Client: What is the target, and where does the binder sit?

Consultant: It is an FxDxF family PEP-CTERM protein from an unclassified Bradyrhizobium. The site is mainly a face of beta strands mixing greasy and polar residues. Every structure and binding outcome here is a model's prediction, not a measurement.

Client: The target sequence is MKLIQAGLLALSMVAASIVPSKAYTVVPASGSSLGLNPNINFTISGLNAGEAFDINYTFSLSSLSGLSNFKAGLTDASGQVQGLTVDIWSGSIGGTLVASGTGFLVAGVQFAQAIDSFAANGDYILQIFGKNSGNGPTNLQVAGNTFTVAVPEPSTWALMGIGFACLGFMAYRRRGSAASFRFI

The starting baseline, a helical minibinder of 63 residues, is SEEEMLKEMRKEMKQFLKDAKDGKITGYTKEDLANIALEYFMVQGFDDEEIMEDFAEVLKLKD

Predicted complex (target, then binder):
């Protein structure tokens, strides 16, 4: 028994140590907690051709009503990530799948989205996976937002307004006339 | 109201995409535009074919 378990563990550890280091970078690291009622925006960077990924985050939802709306979305600008999927699990992976989205293309750009509408208070896992089957490296953008049923409507409008104000500032800064705002 | 705010966001996105098509907005990569699309669609949903076609046209300009 112990020799067989040690052999299996050693084989498992050797297999893990032989697996090439992932080329991509993500912060927060897979296995991290996103905290309570998360709002996230981050990039999986440097996903090489032929590289697979399976990234998991824990998070919690809680509101006074006991209901929330959590959305997660993915963007693959290359359009070449095969099996691009975002899943939301209640409790554990392999337990209750409460939302799922698979990739779809808009002019060669791939998007995916999962929505957990009227989500009960509790603990969840966000799982993001696929494989870059393209010819070169790519990035994946990840966004996720929590809206609780008890959240006041003005707060939601403020968040959307801030988002569009940021888009407006990015547009003005990138018009190529940034020098025109300097008087000398 | 939320509905009025979402309508205003849509108008602003349409104007942004028109300006991008007209070459008035420079320095954006294809990835930048895709990230802007994601942020917009996370709020509005992925069911607006007109805006998605507009994004598709702008994204093709970056190919």
């Amino acid at each position: 028994m112990k020799l067989i378990q040690a052999g299996l563990l050693a084989l498992s550890m050797v297999a893990a140590s032989i697996v090439p280091s992932k080329a991509y970078t993500v912060v927060p690291a897979s296995g991290s907690s996103l905290g309570l009622n998360p709002n996230i925006n981050f990039t999986i960077s440097g996903l090489n051709a032929g590289e697979a990924f399976d990234i998991n985050y824990t998070f919690s939802l809680s509101s006074l009503s006991g209901l929330s709306n959590f959305k997660a979305g993915l963007t693959d600008a290359s359009g070449q990530v095969q099996g691009l999927t975002v899943d939301i699990w209640s409790g554990s992976i392999g337990g209750t799948l409460v939302a799922s989205g698979t990739g779809f293309l808009v002019a060669g750009v791939q998007f995916a989205q999962a929505i957990d509408s009227f989500a009960a208070n509790g603990d969840y896992i966000l799982q993001i996976f696929g494989k870059n089957s393209g010819n070169g490296p790519t990035n994946l953008q990840v966004a996720g937002n929590t809206f609780t049923v008890a959240v006041p409507e003005p707060s939601t409008w403020a968040l959307m307004g801030i988002g569009f104000a940021c888009l407006g500032f990015m547009a003005y800064r990138r018009r190529g006339s940034a020098a025109s705002f300097r008087f000398i | 109201s939320e509905e009025e705010m979402l309508k205003e966001m849509r108008k602003e996105m349409k104007q942004f995409l028109k300006d991008a098509k007209d070459g008035k907005i420079t320095g954006y990569t294809k990835e930048d535009l895709a990230n802007i699309a994601l942020e917009y669609f996370m709020v509005q949903g992925f069911d607006d074919e007109e805006i998605m076609e507009d994004f598709a046209e702008v994204l093709k300009l970056k190919d």

What happens when binder Thr26 goes to Ser and Leu59 to Phe?

Consultant: Loop residue Thr26 grazes target Arg175 and Gly176; Leu59, in helix 3, rests on target Val109. Predicted binding is reduced. No reliable pose emerges, so contacts cannot explain why.

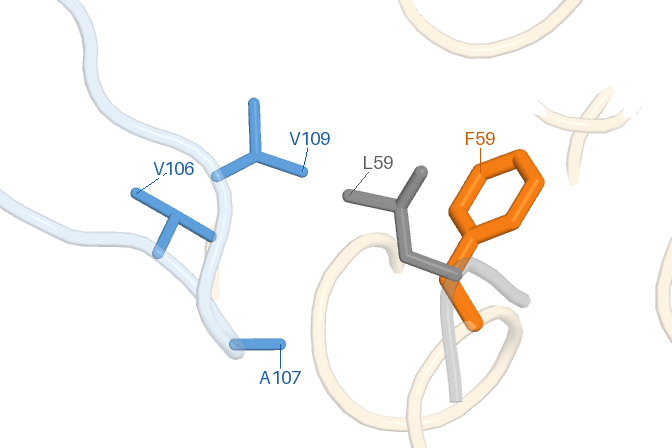
Leu59 to Phe, overlaid on the earlier pose near Val106, Ala107 and Val109, with the old side chain gray, the new orange and target residues blue. Dashes in these pictures mark polar contacts in a single prediction; the text goes by what most predictions agree on, which may be fewer bonds.

Client: And Asn35 to Gln with Gly45 to Asp?

Consultant: Asn35, in helix 2, lies against target Gln141; loop residue Gly45 has no steady partner. Predicted binding is essentially unchanged. The binder shifts, Gln35 only brushes target Asn41, and Asp45 stays unpaired.

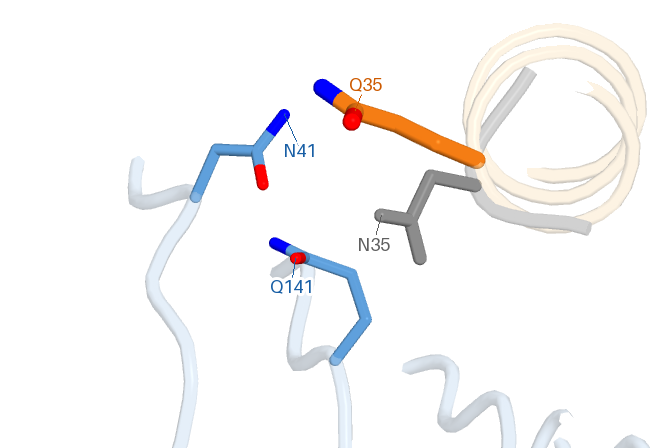
Asn35 to Gln, with target Asn41 and Gln141.

Client: What about Phe16 to Leu and Asn35 to Met?

Consultant: Phe16, in helix 1, has no lasting target contact, while Asn35 meets Gln141. The pair is predicted to be tolerated. In a shifted pose, Leu16 reaches target Tyr172 and Met35 touches target Asn41, Phe42 and Gln141, without evident benefit.

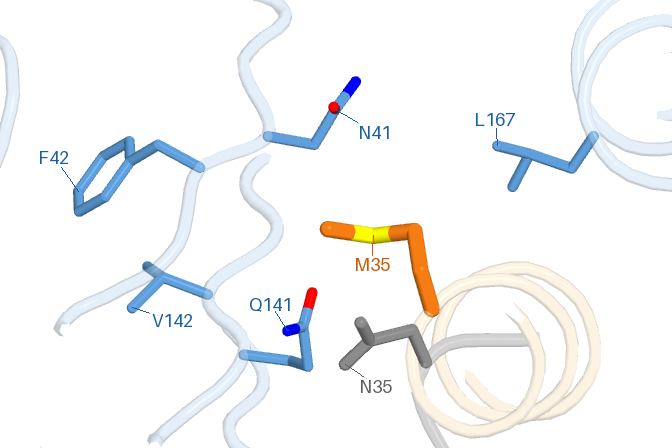
Asn35 to Met, with target Asn41, Phe42 and Gln141.

Client: Glu2 to Asn and Leu38 to Asn?

Consultant: Glu2 skims target Thr156. Leu38, in helix 2, covers target Gly73, Leu74, Thr75, Gln141 and Ala143. The modelled interaction gets weaker, and placement becomes uncertain. Burying a polar amide in leucine's place is probably costly, though the mutations aren't separated.

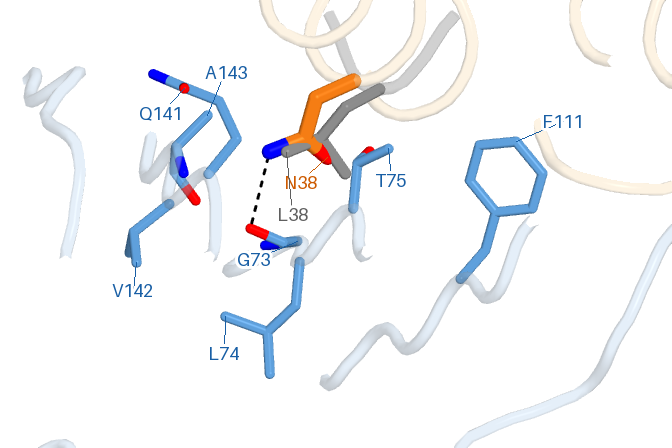
Leu38 to Asn, with target Gly73, Leu74, Thr75, Gln141 and Ala143.

Client: How do Thr26 to Tyr, Ala34 to Trp and Met42 to Tyr fare?

Consultant: Thr26 grazes target Arg175 and Gly176, and Ala34 lightly touches Thr75, Ala77, Val109 and Phe111. Met42, in helix 2, lies across target Lys71, Ala72, Gly73, Gln113 and Ala143. The predicted effect is negative, leaving no dependable pose. Rigid rings may crowd the strands.

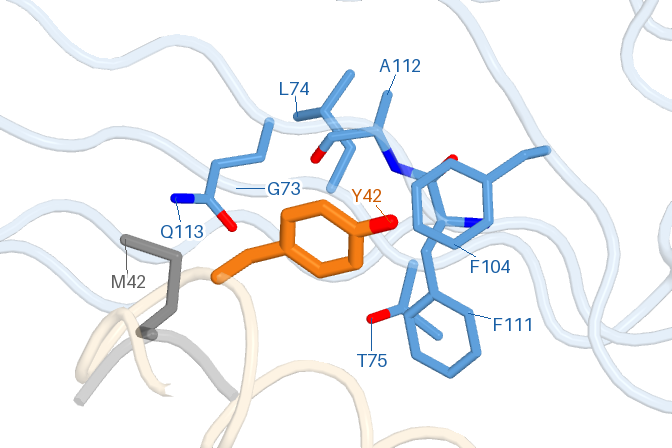
Met42 to Tyr, overlaid on the earlier pose near target Gly73, Phe111 and Gln113.

Client: Glu2 to His with Phe46 to Met?

Consultant: Glu2 skims target Thr156; loop residue Phe46 nestles against target Phe104, Phe111 and Gln113. This is a predicted loss, with the binder's position unresolved. Methionine may poorly replace a ring among rings, although Glu2 changes too.

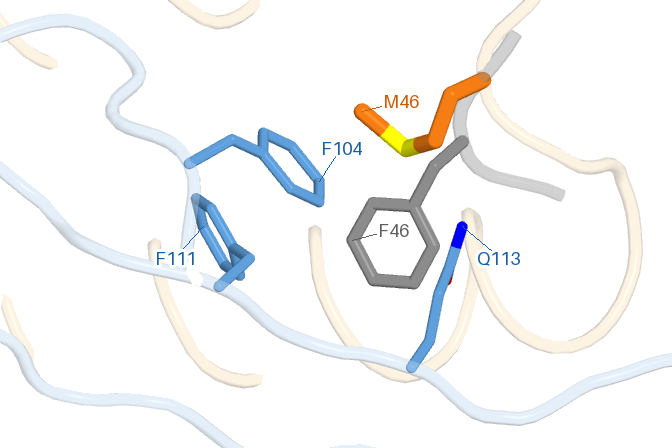
Phe46 to Met, with target Phe104, Phe111 and Gln113.

Client: Asp32 to Glu and Asn35 to His?

Consultant: Asp32, in helix 2, has no regular partner, and Asn35 touches target Gln141. Predicted binding stays about level. The pose moves, and His35 keeps Gln141 while hydrogen bonding to target Asn41; Glu32 remains free. A new hydrogen bond need not help, perhaps because it displaces one to water.

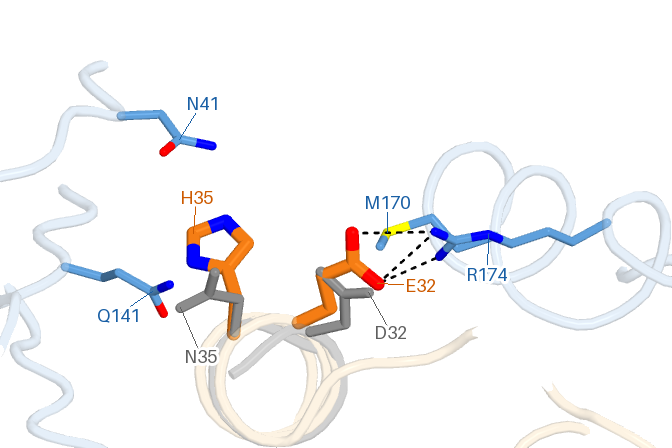
Asn35 to His and Asp32 to Glu, with target Asn41, Gln141, Met170 and Arg174.

Client: What of Glu39 to Thr and Tyr40 to Glu?

Consultant: In helix 2, Glu39 hydrogen bonds to target Asn41, while Tyr40 makes no steady target contact. The pair is predicted to be damaging, and no trustworthy pose results. Threonine may fall short of Asn41, or losing Tyr40 may unsettle the binder's fold.

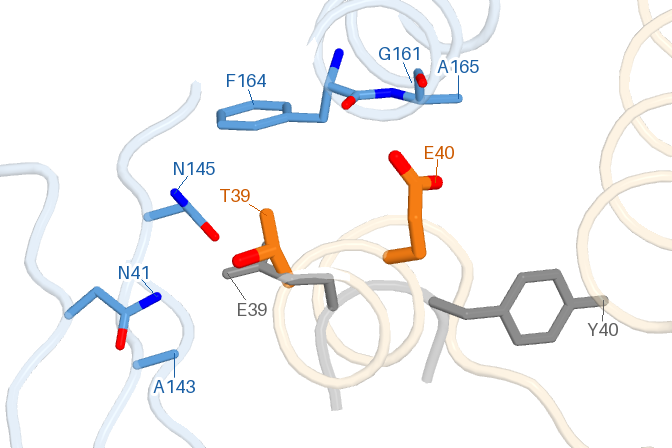
Glu39 to Thr and Tyr40 to Glu, with target Asn41, Asn145 and Phe164.

Client: Asn35 to Gln together with Leu59 to Phe?

Consultant: These touch target Gln141 and Val109, respectively. The modelled interaction gets much stronger, making this the baseline. The binder repositions, with Gln35 on Gln141 and Phe59 spanning target Val106, Val109 and Phe111. The ring plausibly covers this greasy patch better. Yet neither mutation helped in its earlier pairing, so context seems to matter.

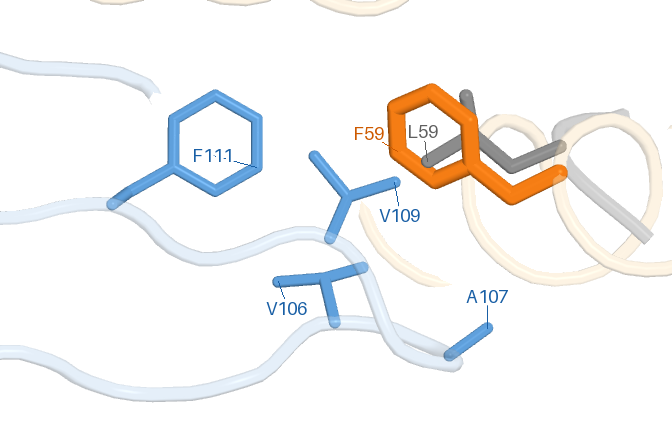
Leu59 to Phe, with target Val106, Ala107, Val109 and Phe111.

Client: On that baseline, Thr26 to Ser and Gly45 to Asp?

Consultant: Neither loop residue has a steady target contact here. Predicted binding is improved, and both carry forward. Ser26 grazes target Gly176, and Asp45 forms a salt bridge with target Lys71. Binder Phe41 gains a backbone hydrogen bond to target Gln113, although it and Leu38 leave Phe111. The charge pair may contribute; it was absent when Asp45 appeared earlier.

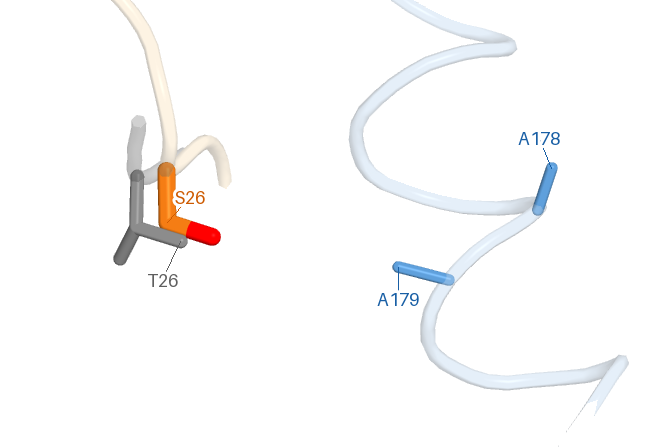
Thr26 to Ser, with target Ala178 and Ala179.

Client: What if Gln35 returns to Asn and Phe59 to Leu?

Consultant: Gln35 now hydrogen bonds to target Asn41 and Gln141; Phe59 covers Val106, Val109 and Phe111. The predicted loss is large. Asn35 still touches Gln141 but makes no hydrogen bonds, and Leu59 contacts Val106, Ala107 and Val109 but misses Phe111. Both side chains probably lack reach.

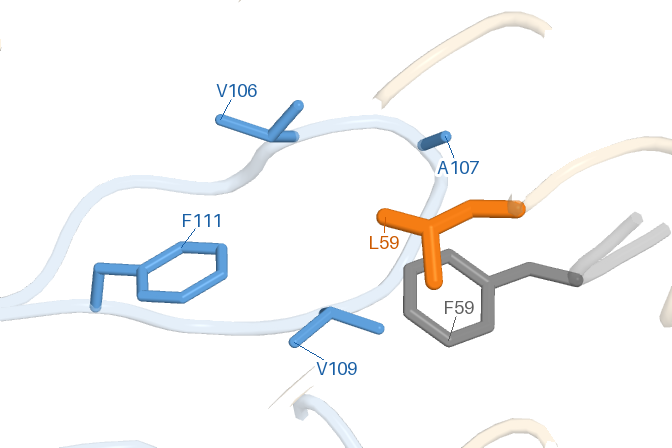
Phe59 to Leu, with target Val106, Ala107, Val109 and Phe111.

Client: Glu31 to Thr, Val43 to His and Phe59 to Ile?

Consultant: In helix 2, Glu31 hydrogen bonds to target Asn139 and Val43 brushes Lys71. Phe59 spans its greasy patch. Predicted binding is sharply reduced. In an altered pose, Thr31 only grazes target Gln141, His43 meets Met160, and Ile59 retains just Val109. The lost bond and thinner packing could both matter.

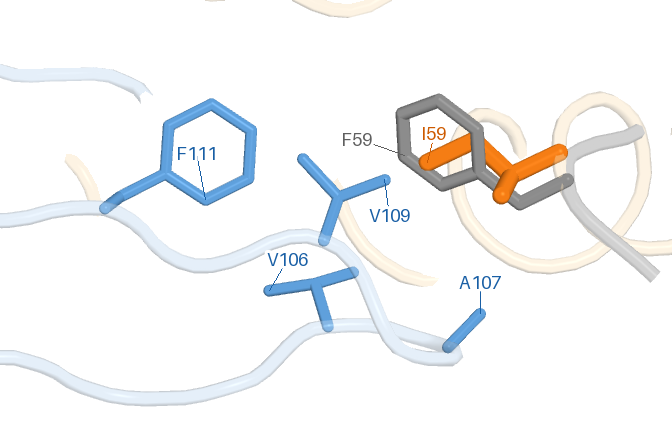
Phe59 to Ile, with target Val106, Ala107, Val109 and Phe111.

Client: Ala20 to Leu, Asp32 to Glu and Val43 to Ile?

Consultant: Ala20, in helix 1, and Asp32 lack steady partners; Val43 brushes target Lys71. The trio is predicted to be advantageous and joins the baseline. As the binder shifts, Glu32 forms salt bridges with target Arg174 and Arg175, and Ile43 settles against Trp157 and Met160. Leu20 finds no partner. Added reach may help, though Glu32 brought no gain in its earlier pairing.

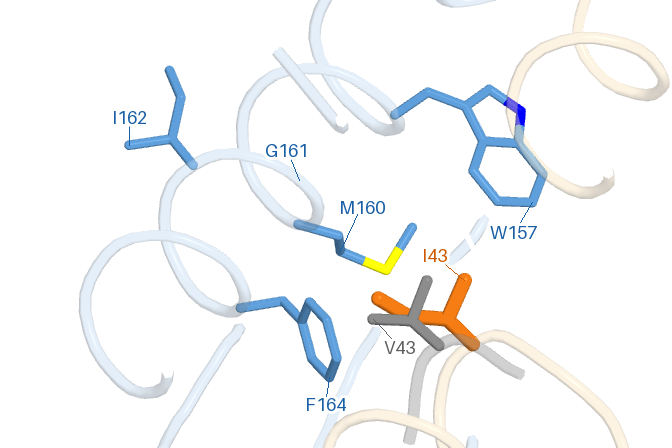
Val43 to Ile, with target Trp157, Met160 and Phe164.

Client: Met42 to Phe and Phe59 to Met?

Consultant: Met42 lies along target Lys71, Ala72, Gly73, Ala143 and Gly144, and Phe59 on Val106, Ala107, Val109 and Phe111. The predicted effect is strongly negative, with no credible placement. Position 42 may need a flexible chain and 59 a ring, but the swap tests both at once.

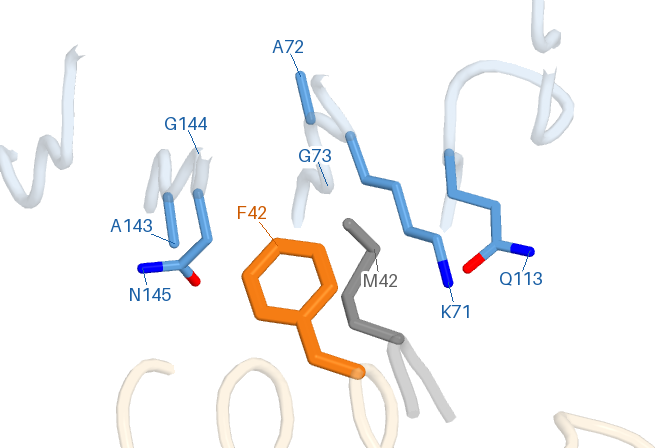
Met42 to Phe, with target Lys71, Ala72, Gly73, Ala143 and Gly144.

Client: Gln44 to Phe and Lys62 to Tyr?

Consultant: Neither Gln44, in helix 2, nor Lys62, in helix 3, steadily touches the target. There is a predicted gain, so both are kept. Neither ring finds a target partner, leaving the gain largely unexplained. Elsewhere, Asp45 gains a hydrogen bond to target Gln113, and Met42 trades target Gly144 for Asn145.

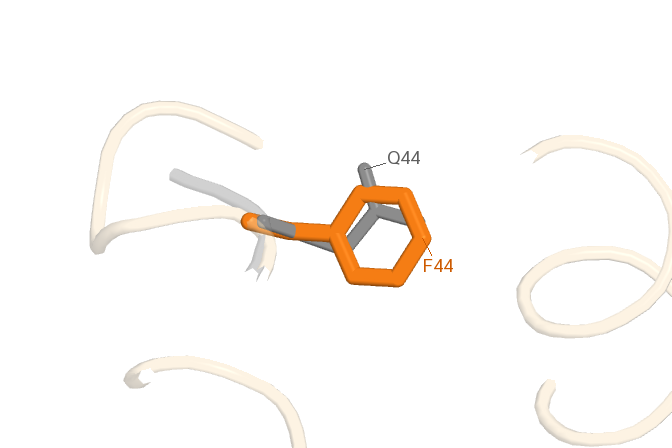
Gln44 to Phe, with no target residue close enough to draw.

Client: Which design is best overall?

Consultant: That one, with a confidently modelled interface and predicted binding far improved over the start: SEEEMLKEMRKEMKQFLKDLKDGKISGYTKEELAQIALEYFMIFDFDDEEIMEDFAEVFKLYD

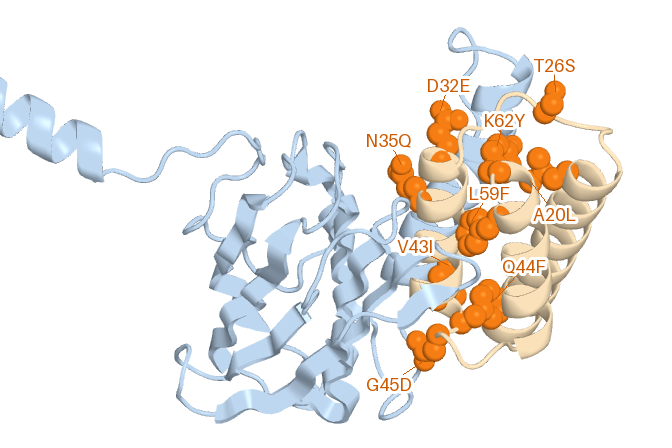
The final complex, target pale blue and binder pale orange, with side chains that differ from the start as orange spheres.

Client: So what does this target want?

Consultant: The predictions favor binder Leu38 and flexible Met42 against the small strand residues around target Gly73 and Ala143. They favor phenylalanine at binder 46, against target Phe104 and Phe111, and at 59, over Val106, Val109 and Phe111, especially alongside Gln35.

Among polar contacts, they favor Glu31 at target Asn139, Gln35 at Gln141, Glu39 at Asn41 and Asp45 at Lys71. Binder Ile43 adds greasy contact with the target's helical stretch, finally at Leu159.

Since the mutations came in groups, the cautions are inferences: the predictions disfavor a polar residue at binder 38, rings at 42, losing the ring at 46 or 59, and shortening the glutamates at 31 and 39.